# Side-chain substitutions in a minibinder against an oomycete aspartic protease

The target, annotated as a eukaryotic/viral aspartic protease from Oomycota and possibly a single domain of it, had this sequence: MTASVAGRRNKEADATFGPKYSTLNRTVHPAFRTVADWVTLAVEVGRSQSWRSLVETAEWWCDYSGVQYILLLKISRTGIQMRYELYDIAVLGILPAPTTTGTLYFNSRDEPDVNVSFDMHRILSIPHGQALPFGVNEIAHVDLRIIMDLVIDTIRV

The starting design was an 81-residue minibinder: MSVKEILKEMSKYLQAYAKEIDVDNQNEDEFVIALIAISVKLFLTLSASKKSTEELKKELVRQLRKEFKKAYKKLKKKQAQ

The predicted pose of the binder on its target:
């Protein structure tokens, strides 16, 4: 949840990451951006929203100067399945095939856990060969099974 | 305390919040979307950090309280209208 709880506006993601003013060794922000609107990871989440509509938001984000990753998540109404796609943006304006894609099902004991991983140099816009901030790992990840389990645990009360 | 356990503690807090505001159908979608977005953000923050779980828990509780306060104010403002 961003600072705003109101429904999605066309130009706000449900969660974003990006360098801050205090991020040591970061590059200069992209043209036509400030640090305040610098987004390297956009997370878009849907429940009632169609998958096609979510993909359209990813097409919007892939043109956003500075973007490195786009994560799309769609949870079913009951929370028993969640569709996901991770996009790794190599070329601004080109939405590639997702690097991670699939659907998680509640109580599928044979399905592997799904981790989506992020290069923290790209998230913080710090060139490889320069130090990350003290206490920051090179790779961060999100375990999507844990995310879905939290949703189910929360809404079934 | 693992990342999974921290997020379970946050889920309990969010459940209590949901009961307090009497979530309806439209607000339920917004609540679930926010839950997922916050959980992804928290998980990524925890995963990115070499800090001990205890240090991270203090920072995350403060951040979570701030986000809930914002959400609560918006819902109260909406209900008053």
């Amino acid at each position: 949840m961003t600072a705003s709880v109101a429904g999605r506006r066309n130009k706000e993601a449900d969660a974003t990451f990006g360098p801050k003013y205090s991020t040591l060794n970061r590059t200069v922000h992209p043209a036509f951006r400030t640090v305040a609107d610098w987004v390297t990871l956009a997370v878009e989440v849907g429940r009632s929203q169609s998958w096609r509509s979510l993909v359209e938001t990813a097409e919007w984000w892939c043109d956003y100067s500075g973007v490195q990753y786009i994560l799309l998540l769609k949870i079913s109404r009951t929370g028993i399945q969640m569709r996901y796609e991770l996009y790794d943006i190599a070329v601004l304006g080109i939405l590639p095939a997702p690097t991670t894609t699939g659907t998680l099902y509640f109580n599928s004991r044979d399905e592997p856990d799904v981790n989506v991983s992020f290069d923290m140099h790209r998230i913080l816009s710090i060139p490889h060969g320069q130090a990350l901030p003290f206490g920051v790992n090179e790779i961060a990840h999100v375990d999507l099974r844990i995310i879905m389990d939290l949703v189910i645990d929360t809404i079934r009360v | 305390m693992s990342v999974k356990e921290i997020l379970k503690e946050m889920s309990k807090y969010l459940q209590a919040y949901a009961k307090e505001i009497d979530v309806d159908n439209q607000n339920e979608d917004e609540f679930v979307i926010a839950l997922i977005a916050i959980s992804v953000k928290l998980f990524l923050t925890l995963s990115a950090s070499k800090k001990s779980t205890e240090e991270l828990k203090k920072e995350l509780v403060r951040q979570l309280r701030k986000e809930f306060k914002k959400a609560y104010k918006k819902l109260k403002k909406k209900q008053a209208q």

In the starting model, the binder's second helix lay along a hydrophobic surface that included target F17, V43, V45, V142, I147 and V151. One end of the helix faced target R47 and R77, and the other approached target G135, N137 and H141. All structures and binding effects described here were computed, and none was measured. Each mutant was made from the best design so far, called the working design, and compared with it.

## The first loop and the second helix

The first mutant carried L14F, in the loop after the binder's first helix, where leucine had no steady target contact. The substitution was predicted to give a better binder, and the mutant became the working design. The phenylalanine only grazed target T154. Elsewhere, the backbone of binder S49 gained a hydrogen bond to target N137, while binder D29 lost its salt bridge to target R77. These small shifts did not clearly explain the gain.

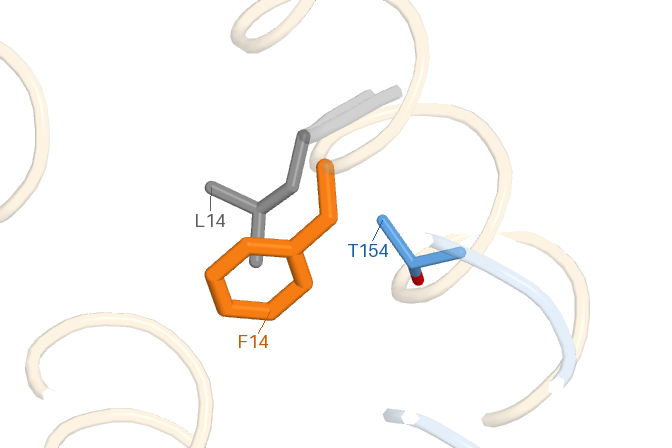
L14F beside target T154, with the old side chain in gray, the new one in orange and the target in blue. These views use one predicted model apiece and draw its polar contacts as dashes; only those that persist from model to model count as bonds in the text.

L42D replaced a leucine in the second helix that also made no lasting contact with the target. Predicted binding was impaired. The aspartate found no partner either, and the bond from binder S49 to target N137 disappeared. Aspartate is a poor helix former, so the cost may have arisen within the binder's own fold.

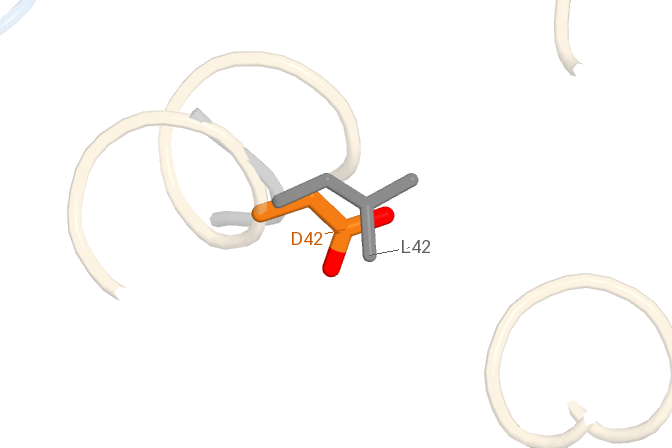
L42D, with no target residue close enough to be drawn.

L44W enlarged a second-helix leucine that rested against target F17, F118, A140 and V142. Computed affinity was lower than that of the working design. Tryptophan kept those neighbors and also reached target L41, M120 and I123. Touching more of a pocket does not guarantee a better fit, and the rigid indole was probably too bulky for a space that suited leucine.

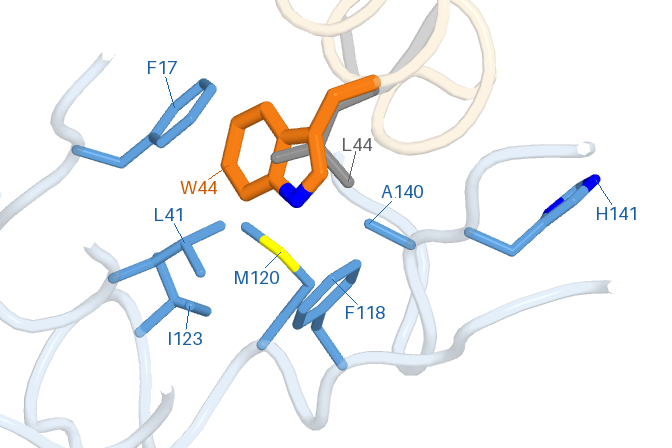
L44W among target F17, L41, F118, M120, I123, A140 and H141.

## The ends and middle of the second helix

Near the start of the helix, binder D29 lay against target R47, formed a salt bridge with it and hydrogen-bonded to target S48. Lengthening it by D29E probably made a worse binder, according to the prediction. Glutamate still touched both residues and kept the hydrogen bond, but the salt bridge was gone. The extra methylene may have carried the charge out of position.

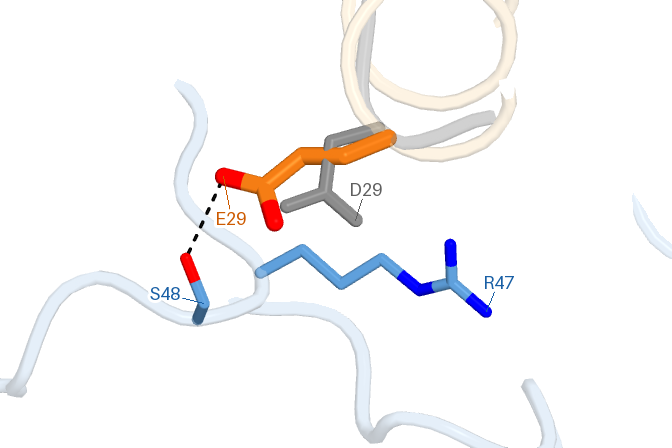
D29E beside target R47 and S48.

At the other end, S47G removed a serine side chain that touched target H141 and hydrogen-bonded to its backbone. Predicted binding moved downward. Glycine retained only the main-chain bond to target N137, and binder L44 lost touch with target A140. The missing hydroxyl or glycine's flexibility may have loosened this end of the helix in this design.

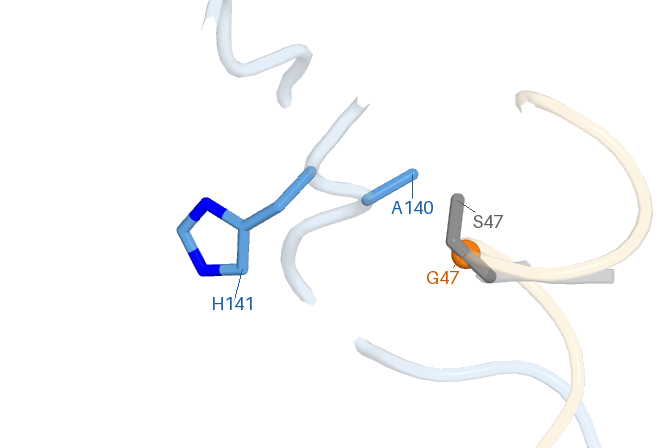
S47G beside target A140 and H141.

In mid-helix, A37V added bulk to an alanine that sat against target D14. The substitution was predicted to leave a poorer binder. Valine touched target V45 instead, and binder I33 also parted from target D14. A β-branched side chain is less comfortable in a helix than alanine, and here it may also have nudged the two surfaces apart.

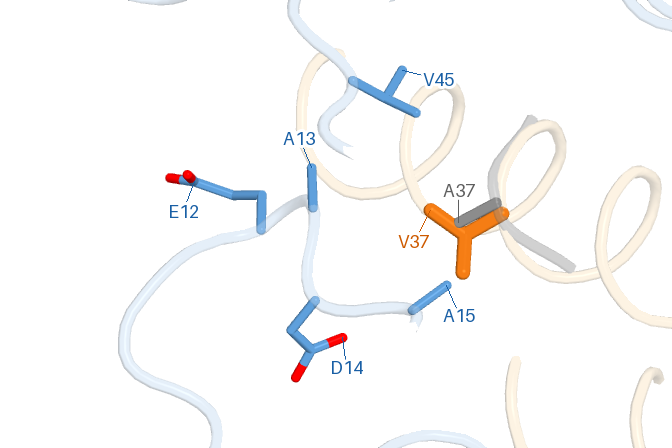
A37V near target E12, A13, D14, A15 and V45.

E28A shortened a glutamate at the start of the helix that leaned on target R47 and formed a salt bridge with it. Modelled binding suffered. Alanine barely reached the arginine and could not pair with its charge, which suggested that this acid contributed even with binder D29 next door.

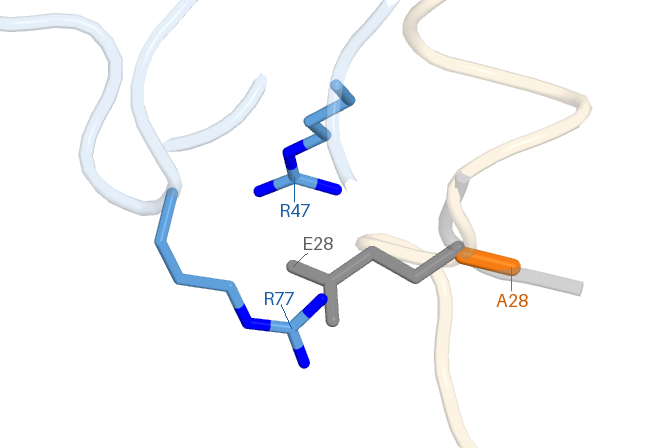
E28A near target R47 and R77.

D29Y returned to the aspartate that engaged target R47 and S48. Predicted affinity was far lower. Tyrosine lay against the arginine but made neither the salt bridge nor the hydrogen bond, and binder E28 no longer packed against it. The position seemed to need a short acid: glutamate had preserved part of the polar network, whereas tyrosine preserved none of the aspartate's bonds and cost much more.

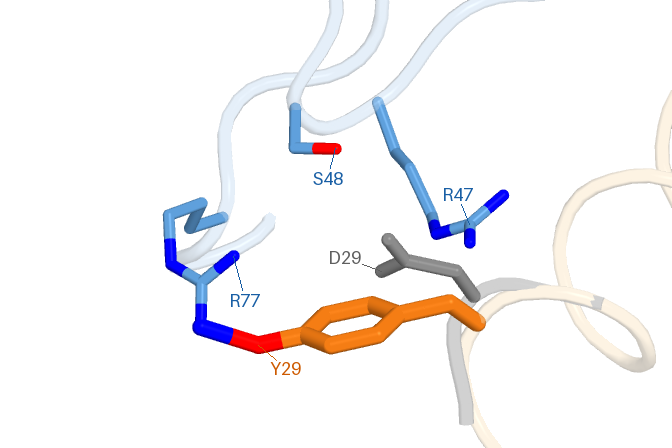
D29Y near target R47, S48 and R77.

## The first loop and the helical faces

F14K placed a charged side chain in the binder's first loop, where phenylalanine had only brushed target T154. The prediction pointed to a better binder, and this mutant became the working design. Lysine had no steady target contact, but the pose shifted: binder I33 reached target G46, binder F43 reached target L150 and binder S47 reached target A140, while a few other contacts lapsed. Since both phenylalanine and lysine had brought gains with little or no contact, position 14 probably acted indirectly, in a way the contacts did not reveal.

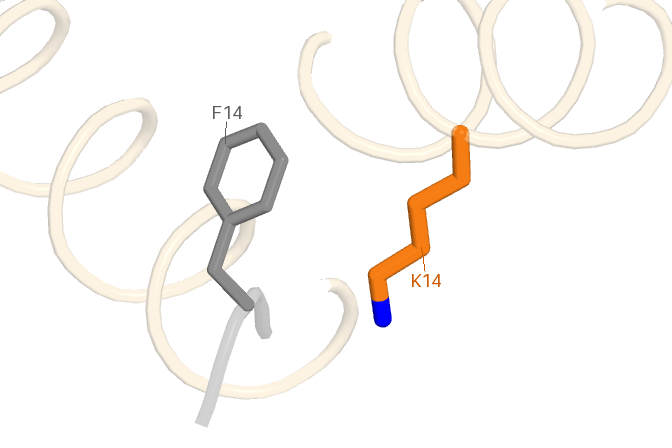
F14K, with the old binder laid onto the new pose and no target residue close enough to be drawn.

S47G was then made in this background, where the serine touched target A140 and H141 and hydrogen-bonded to both the backbone and side chain of the histidine. Predicted binding showed no clear movement, and the serine was retained. Glycine again kept only the main-chain bond to target N137. Binder S39 gained contact with target I147, but it had done so in the earlier glycine mutant too, so compensation there did not explain the difference. The serine's value apparently depended on the surrounding design.

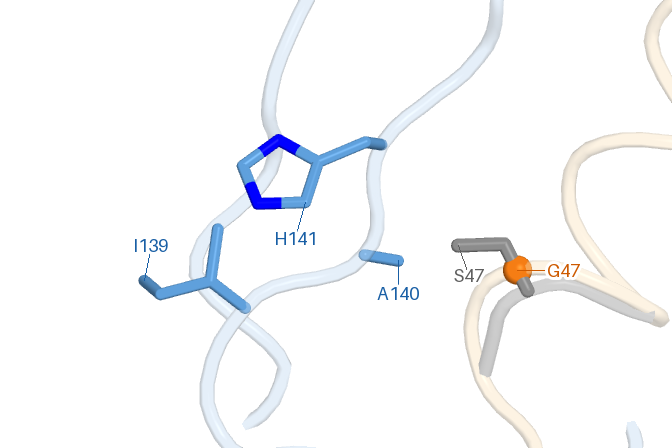
S47G beside target I139, A140 and H141.

V40R introduced a long, charged side chain at the center of the second helix, where valine rested on target I147. The result was predicted to be a far poorer binder, and no binding pose could be assigned with confidence. In the existing arrangement, arginine would have faced a largely hydrophobic surface, so crowding and the burial of an unpaired charge were the likely causes.

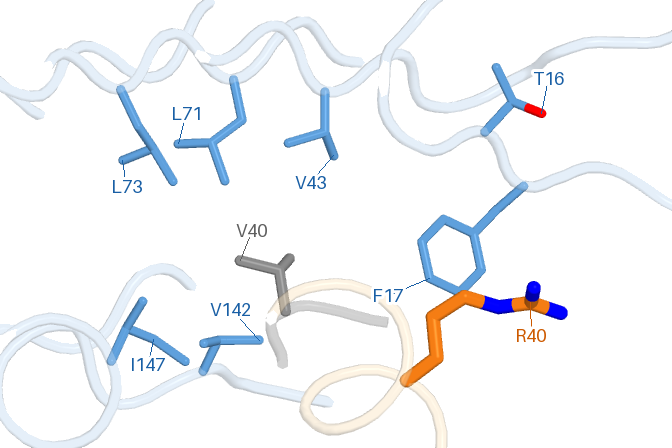
V40R laid onto the earlier design's pose, among target T16, F17, V43, L71, L73, V142 and I147.

In the binder's third helix, L64N replaced a leucine that lay against target L150. Computed binding was impaired. Asparagine made no steady contact, and binder K57 lost its hold on target I146. A short polar amide was probably a poor replacement in a leucine-to-leucine contact, and may have weakened the helix as well.

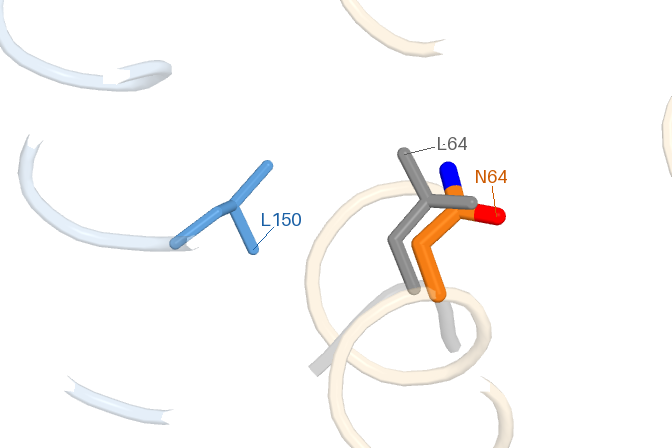
L64N beside target L150.

S49M altered the loop after the second helix, where the serine's backbone hydrogen-bonded to target N137. Predicted affinity was similar, and the working design stayed as it was. Methionine made the same bond and added nothing, as might be expected of a contact made through the main chain.

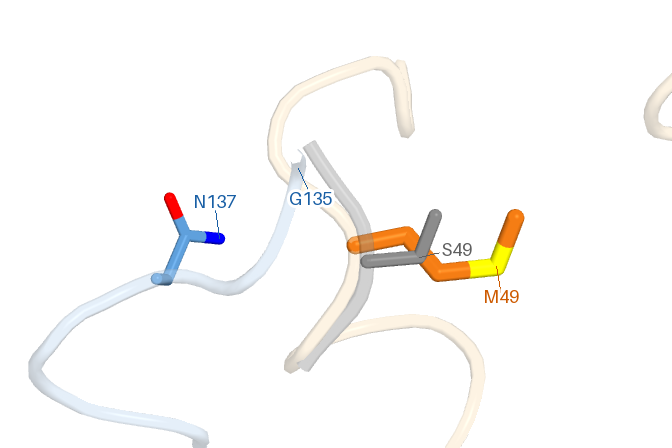
S49M near target G135 and N137.

S47W put a large aromatic ring in place of the binder serine that nestled against target A140 and H141. The prediction indicated a much worse binder. Tryptophan kept the main-chain bond to target N137 but lost the serine's other contacts, and binder S49 lost its own bond to that asparagine. Glycine had surrendered the same serine contacts with little effect in this background, so excess bulk was the more likely problem.

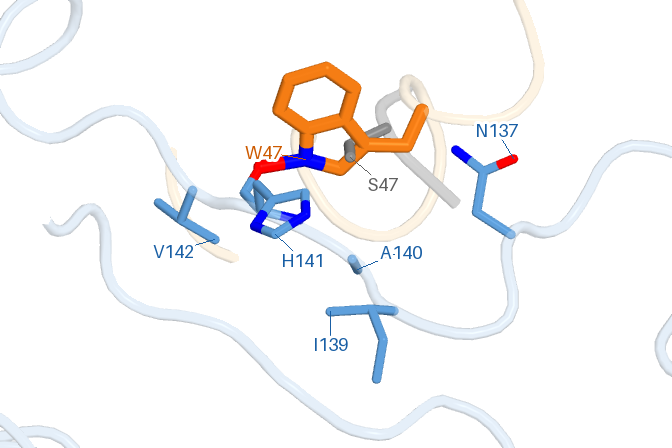
S47W near target N137, I139, A140, H141 and V142.

## The binder's strand

Q15Y changed a residue in the strand following the binder's first helix. The glutamine had reached target D153, T154 and V157 in the starting design, but by now had no steady contact. Predicted binding moved upward, and the mutant became the working design. Y15 formed a backbone-to-backbone hydrogen bond with target G18. The backbones of binder S11 and Y13 gained bonds to target K20 and T23, and binder M10 met target V136. Tyrosine favors extended structure, so it may have helped this segment settle alongside the target's strand.

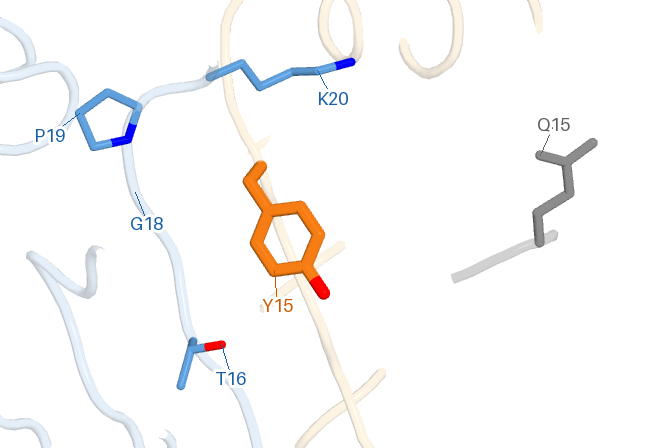
Q15Y near target T16, G18, P19 and K20, with the old binder laid onto the new pose.

Y15D replaced that tyrosine, whose main chain paired with target G18. The substitution was predicted to leave a poorer binder. Aspartate had no steady contact, and the contacts of binder M10, S11 and Y13 vanished too, although binder F68 picked up target L150. Neither glutamine nor aspartate had supported the pairing, consistent with a side chain acting through backbone conformation.

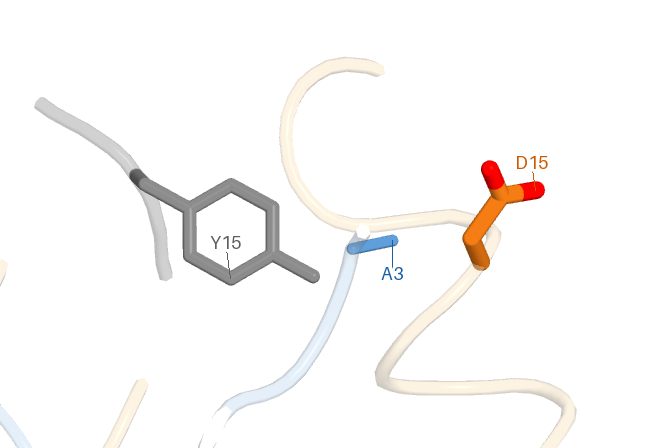
Y15D near target A3, with the old binder laid onto the new pose.

## What the target wants from a binder

The best design carried L14K, reached by way of phenylalanine, and Q15Y. It was predicted to bind far better than the starting design, with a confidently modelled interface. Its sequence was: MSVKEILKEMSKYKYAYAKEIDVDNQNEDEFVIALIAISVKLFLTLSASKKSTEELKKELVRQLRKEFKKAYKKLKKKQAQ

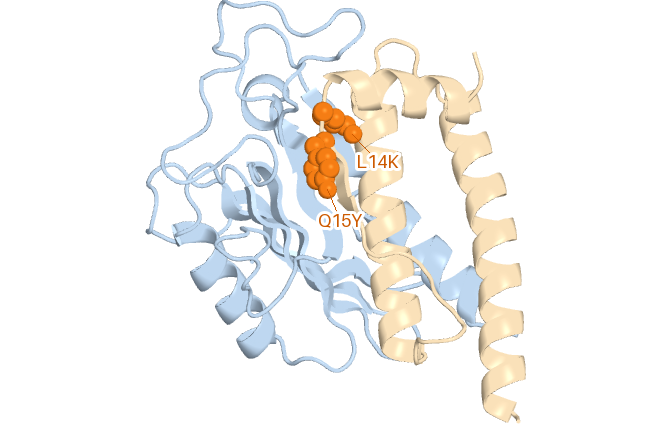
The whole final complex, with the target in pale blue, the binder in pale orange and the side chains that differ from the start as orange spheres.

The predictions favored a second helix with modestly sized hydrophobic side chains: alanine at binder position 37 against target D14, valine at 40 beside target V43, and leucine at 44 in the pocket of target F17, F118, A140 and V142. Binder I33, L35, I36 and F43 extended this surface but were not varied. On the third helix, leucine at 64 was preferred to asparagine against target L150.

At the edges, the predictions favored binder E28 and D29 opposite target R47, and a small residue, preferably serine, at binder position 47 beside target H141. Position 49 bound through its backbone and tolerated methionine. Lysine at 14 and tyrosine at 15 accompanied a further edge, where the final model showed binder Y15, Y17 and K19 pairing their backbones with target G18, T16 and D14.

By the same predictions, a binder should avoid added bulk at positions 37, 44 and 47, aspartate at 15 or 42, and loss of the acid at 28. The steepest computed penalties came from tyrosine in place of the short acid at 29, tryptophan at 47, and arginine in the hydrophobic center at 40.